# Substitutions in an antibody Fv against a bacterial methyltransferase-family domain

The target, a bacterial methylated-DNA-[protein]-cysteine S-methyltransferase DNA binding domain-containing protein, posed a mixed chemical problem. Its site combined glutamates and glutamines, which are costly to bury without polar partners, with aromatic and aliphatic side chains and a glycine-rich loop.

Target sequence: MSGPLYESIYRLVRQVPPGKVVTYGQVARVVGGCSARMVGFAMAALQEGMNVPWQRVINAKGRISPHGFGYGSALQKQLLEEEGIIFRPDGSIDFDVYGWLPAESFYREE

Starting Fv: VH: EVQLVQSGAEVKKPGESLKISCKGSGYNFIHTYYGWVRQMPGKGLEWMGMINPNTGKTYYSEKFKVQVTISADKSISTAYLQWSSLKASDTAMYYCARIDWGPNRARIYWGQGTLVTVSS VL: DIVMTQTPLSLSVTPGQPASISCRSSQSLDGSDGKRRLHWYLQKPGQSPQLLIYEVSKRASGVPDRFSGSGSGTDFTLKISRVEAEDVGVYYCMQHSPKLATFGQGTKVEIK

Modelled complex:
């Protein structure tokens, strides 16, 4: 069961293209009325078949969170690499190359 | 709930080609891998490899990476296991396995199996 | 590849008695980044494998509470507190990493 806030988070994350990433904070800022932590809770609450590319949400340091969601950070990394993302040796992702900025029109399509 | 449905049993001769299929539902493909498992008569389960049907990326166990081809057609939610030239030692039951990934789960669903018999 | 080793390979149990199956991995399955990656399957005669225990200790839907799993690191155990006739079959431990899964050799459980 998800509320209107979680649905807004999911709708935004579905817009992130393959090979691009957003941060929990970016999602929270665009959706409004929620924190980065609440975005994390929404990702953790995902059910089978909801079709949300949760692997594309990373932390503010450009890294996969070790306490994130899913089948562990190794799976998230593998999925992102399959989408064409190249991790730096320290495990971070170059946001200038792979970062995605949601369009302001996202909210108007409600 | 839509289940994995594998193609029917096959009886083949050595040297023939074969492609067996595993059809899943038209559900979310973001976090799904399709894997194949061999079980030779009277033997245990052996993982052969898997594919992400959304990207086409494959991962094979070392034993099988030159023995078979794993492929998929995401437009019809179907994974394939293929031999170019069957051997008698390929006689086995072959199971399809769907690995459904979620943020806090990894669930594996099994097909019913496809019996492949290779004999002269 | 991670090697999974089960002991014993065969187990003959008097009805109502406990059974215990060990599974050892060649590498730790406690990965710092993810969920536990060790599962138990039961293959009854003539059937596809069915999930029994996932993520070390969680029972799959419909699995009786006489089945329990435990362990960490490289050492894992499946226990049946009271073996019943319907429990006969071959039990497999399985791990999967993002790129590959591996089964143990299987433990055949029989009623004597």
């Amino acid at each position: 069961m998800s509320g209107p806030l979680y649905e807004s988070i999911y709708r935004l994350v579905r817009q992130v293209p393959p090979g691009k990433v957003v941060t929990y904070g970016q999602v929270a800022r665009v959706v409004g009325g929620c924190s980065a932590r609440m975005v994390g809770f929404a990702m953790a609450a995902l059910q089978e078949g909801m079709n949300v590319p949760w692997q594309r949400v990373i932390n503010a340091k450009g890294r996969i969170s070790p306490h994130g969601f899913g089948y562990g950070s190794a799976l998230q990394k593998q999925l992102l690499e399959e989408e064409g993302i190249i991790f730096r040796p320290d495990g971070s992702i170059d946001f200038d190359v792979y970062g995605w900025l949601p369009a302001e029109s996202f909210y108007r399509e409600e | 709930e839509v289940q994995l449905v594998q193609s029917g049993a096959e009886v083949k001769k050595p040297g023939e080609s074969l492609k067996i299929s595993c059809k899943g539902s038209g559900y979310n493909f973001i976090h799904t891998y399709y894997g194949w498992v061999r079980q030779m008569p009277g033997k245990g389960l052996e993982w052969m490899g898997m594919i992400n049907p959304n990207t086409g990326k494959t991962y094979y166990s070392e034993k099988f990476k030159v023995q078979v081809t794993i492929s998929a057609d995401k437009s019809i939610s179907t994974a394939y296991l293929q031999w170019s030239s069957l051997k008698a030692s390929d006689t086995a039951m072959y199971y399809c396995a769907r690995i459904d990934w979620g943020p806090n789960r990894a669930r594996i669903y099994w097909g019913q199996g496809t019996l492949v018999t290779v004999s002269s | 590849d991670i090697v999974m080793t089960q002991t014993p390979l065969s187990l003959s149990v008097t009805p109502g008695q406990p059974a215990s199956i060990s599974c050892r991995s060649s590498q730790s399955l406690d990965g710092s980044d993810g969920k536990r990656r060790l599962h138990w399957y039961l293959q009854k005669p003539g059937q596809s494998p069915q999930l029994l225990i996932y993520e070390v200790s969680k029972r799959a839907s419909g699995v009786p509470d006489r089945f329990s799993g435990s362990g960490s690191g490289t050492d894992f155990t499946l226990k049946i507190s009271r073996v019943e006739a319907e429990d006969v079959g071959v039990y497999y431990c399985m791990q999967h990493s993002p790129k590959l899964a591996t089964f143990g050799q299987g433990t055949k459980v029989e009623i004597k």

All structures and binding effects here were computed and would need checking by experiment. Binder residues carry H: (heavy) or L: (light), and target residues have no prefix. Numbering is sequential along each chain. Each mutant was compared with the parent sequence, the best design up to that point.

## H:T55R

H:T55R left predicted affinity about unchanged and was not kept. In CDR-H2, threonine had only grazed E82, whereas arginine lay against E82 and E83 without forming a salt bridge. Elsewhere, the bridge from H:R98 to E48 disappeared, possibly cancelling any gain.

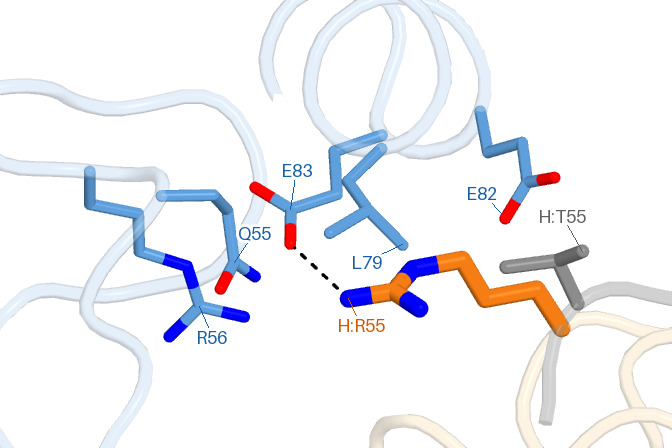
H:T55R near target E82 and E83, with the old side chain gray, the new one orange and target residues blue. Only one of the repeated predictions is pictured each time, with dashes for its possible hydrogen bonds; some don't hold up in repeat predictions, and the text doesn't count them.

## L:P98N

L:P98N scored far below the parent sequence and was dropped. This CDR-L3 proline had rested on helical A74, L75 and Q78, with a backbone hydrogen bond to Q78. The mutant could not be placed reliably. Asparagine may have lacked the compact, rigid shape that suited this surface.

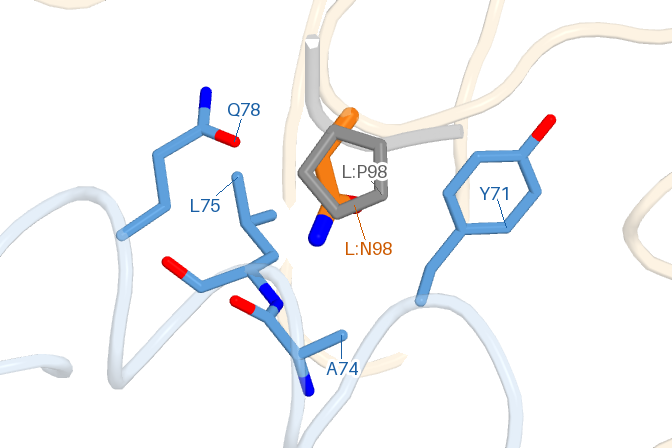
L:P98N beside target A74, L75 and Q78.

## H:N104M/H:R105L

The predicted effect of H:N104M/H:R105L was strongly negative, so the parent stayed. In CDR-H3, H:N104 and H:R105 had hydrogen-bonded to the backbone of A44 and L46, respectively, and the arginine also touched Q47 and E48. Nonpolar side chains cannot make such bonds, but no dependable pose emerged, and neither substitution was tested alone.

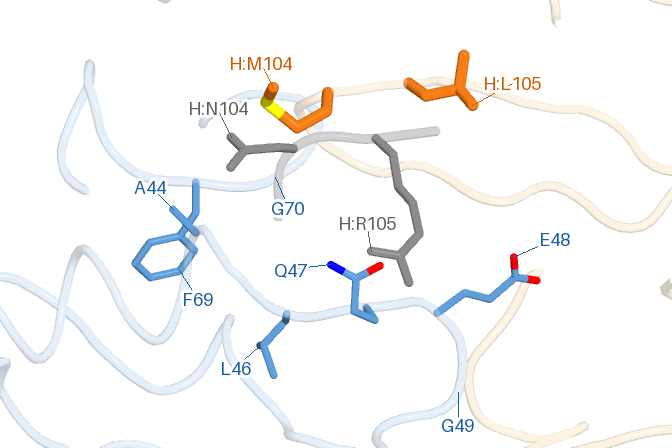
H:N104M/H:R105L laid onto the parent's pose, near target A44, L46, Q47 and E48.

## L:S32D

L:S32D was expected to enhance affinity greatly, and this mutant became the parent sequence. The CDR-L1 serine had scarcely reached P66, while aspartate settled against G72 in the glycine-rich loop.

Heavy-chain contacts shifted too. H:F29 met G49, the H:I30 backbone hydrogen-bonded to N51, and H:T55 bonded to E82, although H:Y33 stopped packing there. E48 lost both its salt bridge with H:R98 and its close approach to the like-charged H:D100. The benefit may therefore have come from a reseating of the whole Fv.

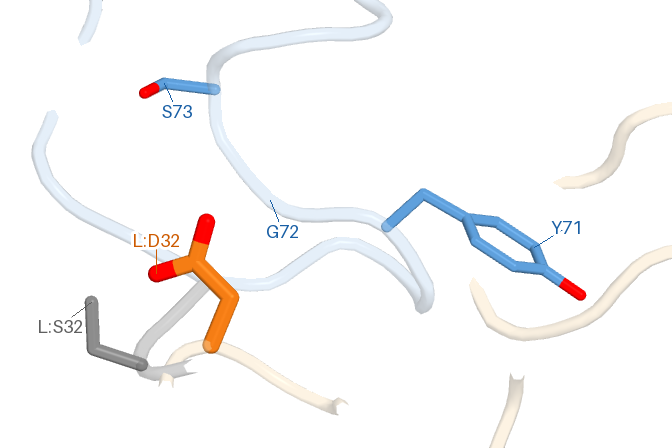
L:S32D near target Y71, G72 and S73, with the old binder laid onto the new pose.

## H:I30F/L:P98Y

H:I30F/L:P98Y came out far behind in the prediction and was discarded. Phenylalanine preserved isoleucine's contacts with N51 and P53 and added V52, while tyrosine kept proline's contacts with A74, L75 and Q78. These local contacts did not explain the drop. The larger rings may have disturbed the fit elsewhere, since packing was lost between H:N52 and E82, H:Y59 and Q78, and L:D32 and G72.

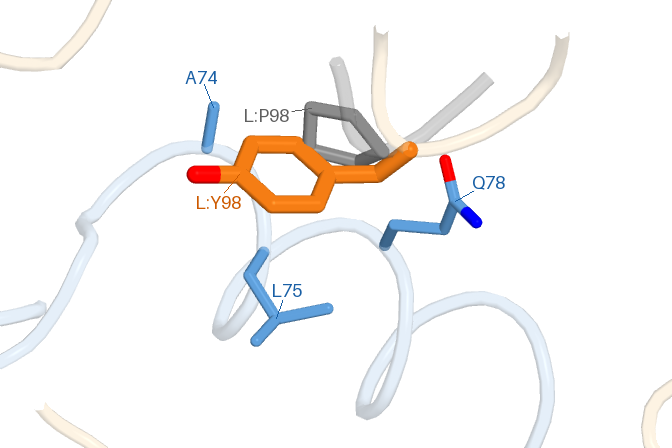
L:P98Y with target A74, L75 and Q78.

## H:Y33H/H:P103M

The H:Y33H/H:P103M mutant was expected to be a much weaker binder and was set aside. H:Y33 in CDR-H1 had hydrogen-bonded to Q78 and E82 and touched L79. H:P103 in CDR-H3 had nestled against L46, W54 and F69, bonding backbone to backbone with G70. The mutant's placement was uncertain. Histidine may have been too short, or methionine may have loosened the loop.

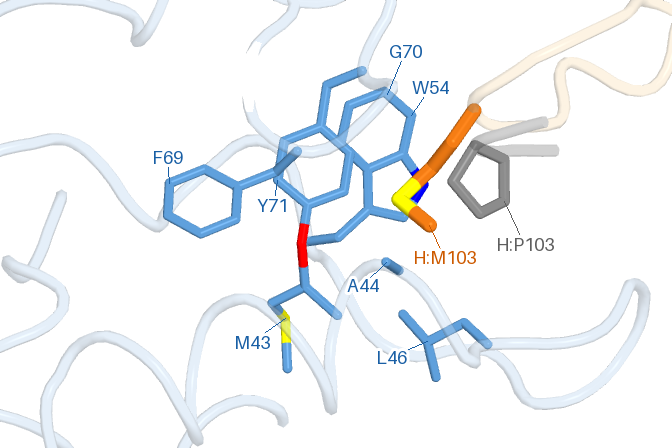
H:P103M among target L46, W54, F69 and G70.

## L:D32S/L:D33K

L:D32S/L:D33K was expected to reduce affinity sharply, and both aspartates were retained. L:D32 had contacted G72, while L:D33 only skirted G68 and G70. No reliable complex was obtained. The pair undid the favorable L:S32D and reversed the neighboring charge, and either change could have contributed.

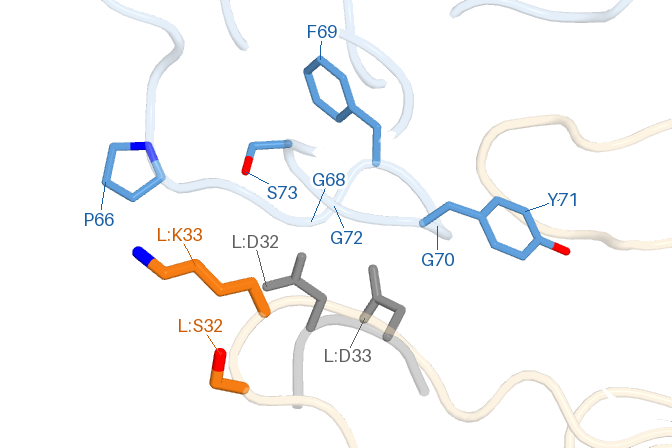
L:D32S/L:D33K laid onto the parent's pose, beside target G68, G70 and G72.

## H:N52R/H:G102M

H:N52R/H:G102M scored far below the parent sequence, which was kept. Arginine replaced the CDR-H2 asparagine's hydrogen bond to E82 with a salt bridge and reached L79. The CDR-H3 glycine had hardly touched W54 and L75, whereas methionine lay against Q47 and E48.

Other contacts appeared, including a hydrogen bond from H:H31 to W54, but H:T55 lost E82 and L:D32 lost G72. Added bulk at either position may have disrupted more than the salt bridge repaid.

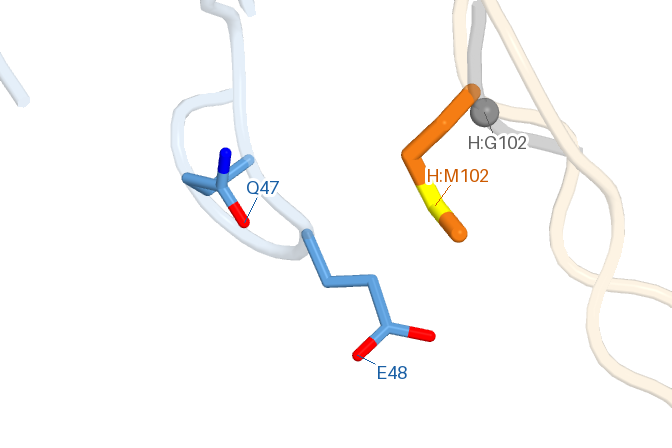
H:G102M beside target Q47 and E48.

## L:D33T

For L:D33T, the predicted effect was large and negative, leaving the parent in place. Aspartate had made only glancing contact with G68 and G70. Threonine leaned on Y71, which lost its packing with L:R37. Because the aspartate touched so little, its value may have lain in its charge, perhaps in organizing CDR-L1.

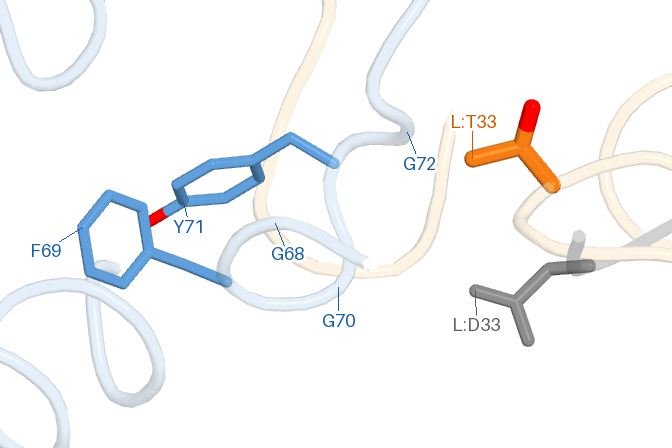
L:D33T near target G68, G70 and Y71.

## L:D33E

L:D33E came out roughly level in the prediction and was not adopted. The longer glutamate reached H67 instead of brushing G68 and G70, while H:P103 lost contact with F69. Set beside the threonine and lysine mutants, this suggested that negative charge mattered more here than a particular contact.

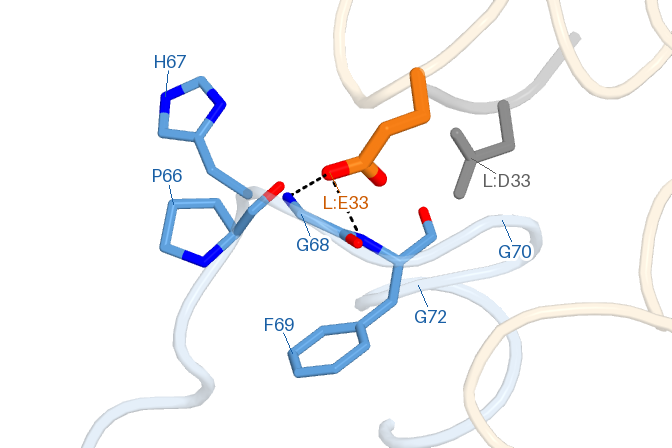
L:D33E near target H67, G68 and G70.

## H:G102T

H:G102T scored above the parent sequence and was carried forward. Where glycine had offered almost no contact, threonine packed against Q47 and E48. Meanwhile, L:R36 replaced L:R37 against Y71, and L:D32 left G72.

A small branched side chain may have filled space and steadied CDR-H3. Methionine had reached the same target residues, but its pairing with H:N52R left any size limit unproven.

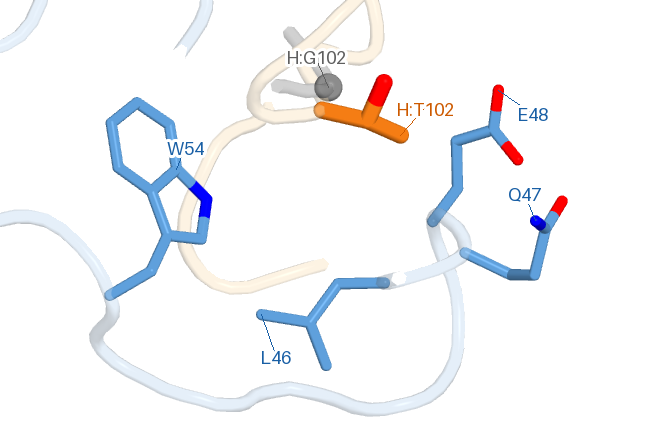
H:G102T with target L46, Q47, E48 and W54.

## H:R105G/L:D33E

H:R105G/L:D33E made little difference to predicted affinity and was not retained. Glycine gave up arginine's salt bridge with E48 and only brushed G70 and Y71. Glutamate hydrogen-bonded to the backbone of S73, a residue L:D33 had barely reached, while L:D32 lost its own bond to S73.

Since L:D33E had been neutral in the previous parent, the arginine appeared dispensable here, although compensation remained possible.

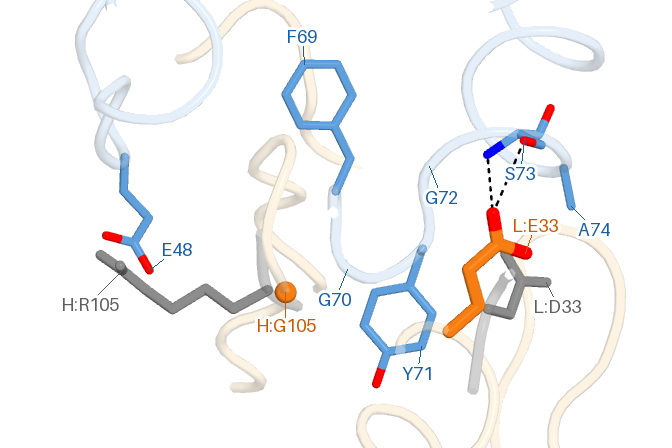
H:R105G/L:D33E with target E48, G70, Y71 and S73.

## L:R37F

L:R37F scored on a par with the parent sequence and went no further. In this parent, the CDR-L1 arginine had only grazed Y71. Phenylalanine packed against G70 and Y71, but L:R36 lost its packing and backbone hydrogen bond to Y71, so the gain and losses apparently balanced.

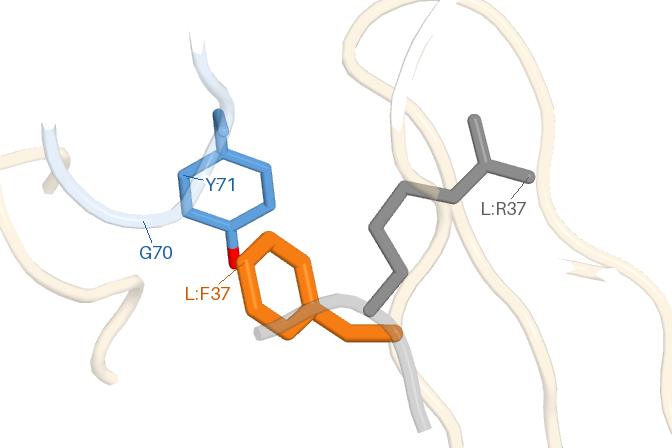
L:R37F beside target G70 and Y71.

## H:K57H/L:H96L

H:K57H/L:H96L came out ahead in the prediction, and both substitutions were kept. In CDR-H2, histidine rested against E82 as lysine had. In CDR-L3, leucine preserved packing with Y71 but gave up histidine's hydrogen bond to it. Y71 instead bonded to L:H39 and regained packing with L:R37.

This may have suited both the tyrosine's nonpolar ring and its polar groups, but neither substitution could be credited alone.

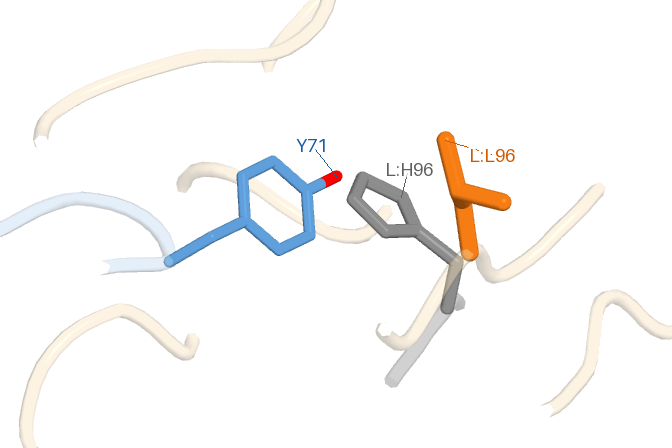
L:H96L beside target Y71.

## The design with H:K57H/H:G102T/L:S32D/L:H96L

The best design overall carried these four substitutions. It had a confidently modelled interface and was expected to be a much stronger binder than the start.

Final Fv: VH: EVQLVQSGAEVKKPGESLKISCKGSGYNFIHTYYGWVRQMPGKGLEWMGMINPNTGHTYYSEKFKVQVTISADKSISTAYLQWSSLKASDTAMYYCARIDWTPNRARIYWGQGTLVTVSS VL: DIVMTQTPLSLSVTPGQPASISCRSSQSLDGDDGKRRLHWYLQKPGQSPQLLIYEVSKRASGVPDRFSGSGSGTDFTLKISRVEAEDVGVYYCMQLSPKLATFGQGTKVEIK

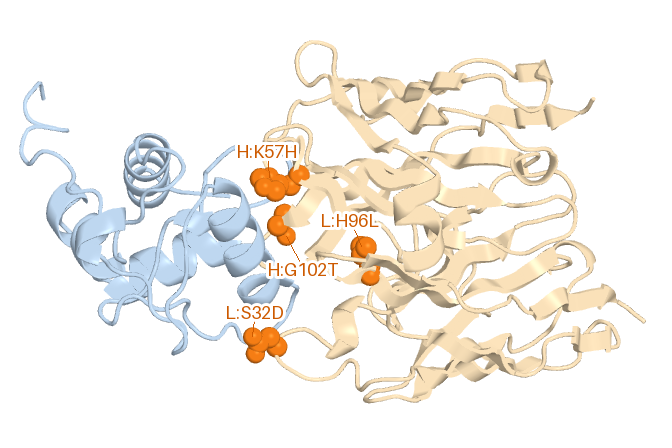
The whole final complex, with the target pale blue, the binder pale orange and side chains that differ from the start as orange spheres.

## What this target wants from a binder

Along the target helix, the predictions favored hydrogen-bonding side chains around Q78 and E82, supplied by H:Y33, H:N52, H:T55 and H:Y59, with compact L:P98 against A74 and L75.

In CDR-H3, they favored threonine over glycine at H:102, against Q47 and E48. The best model also kept rigid H:P103 on L46 and W54, and polar H:N104 bonded to the A44 backbone. Y71 was surrounded by nonpolar H:W101, H:A106 and L:L96, with L:H39 as a hydrogen-bond partner. Near the glycine-rich loop, the preference was for aspartate at L:32 and either acidic residue at L:33.

The predictions argued against replacing L:P98 or removing those acids. Pairs that altered H:Y33 and H:P103, made H:104 and H:105 nonpolar, or put long side chains at H:52 and H:102 also fared poorly, though individual blame remained unresolved. Neither mutant that placed arginine beside E82 improved predicted affinity, so opposite charge alone was a poor guide to fit.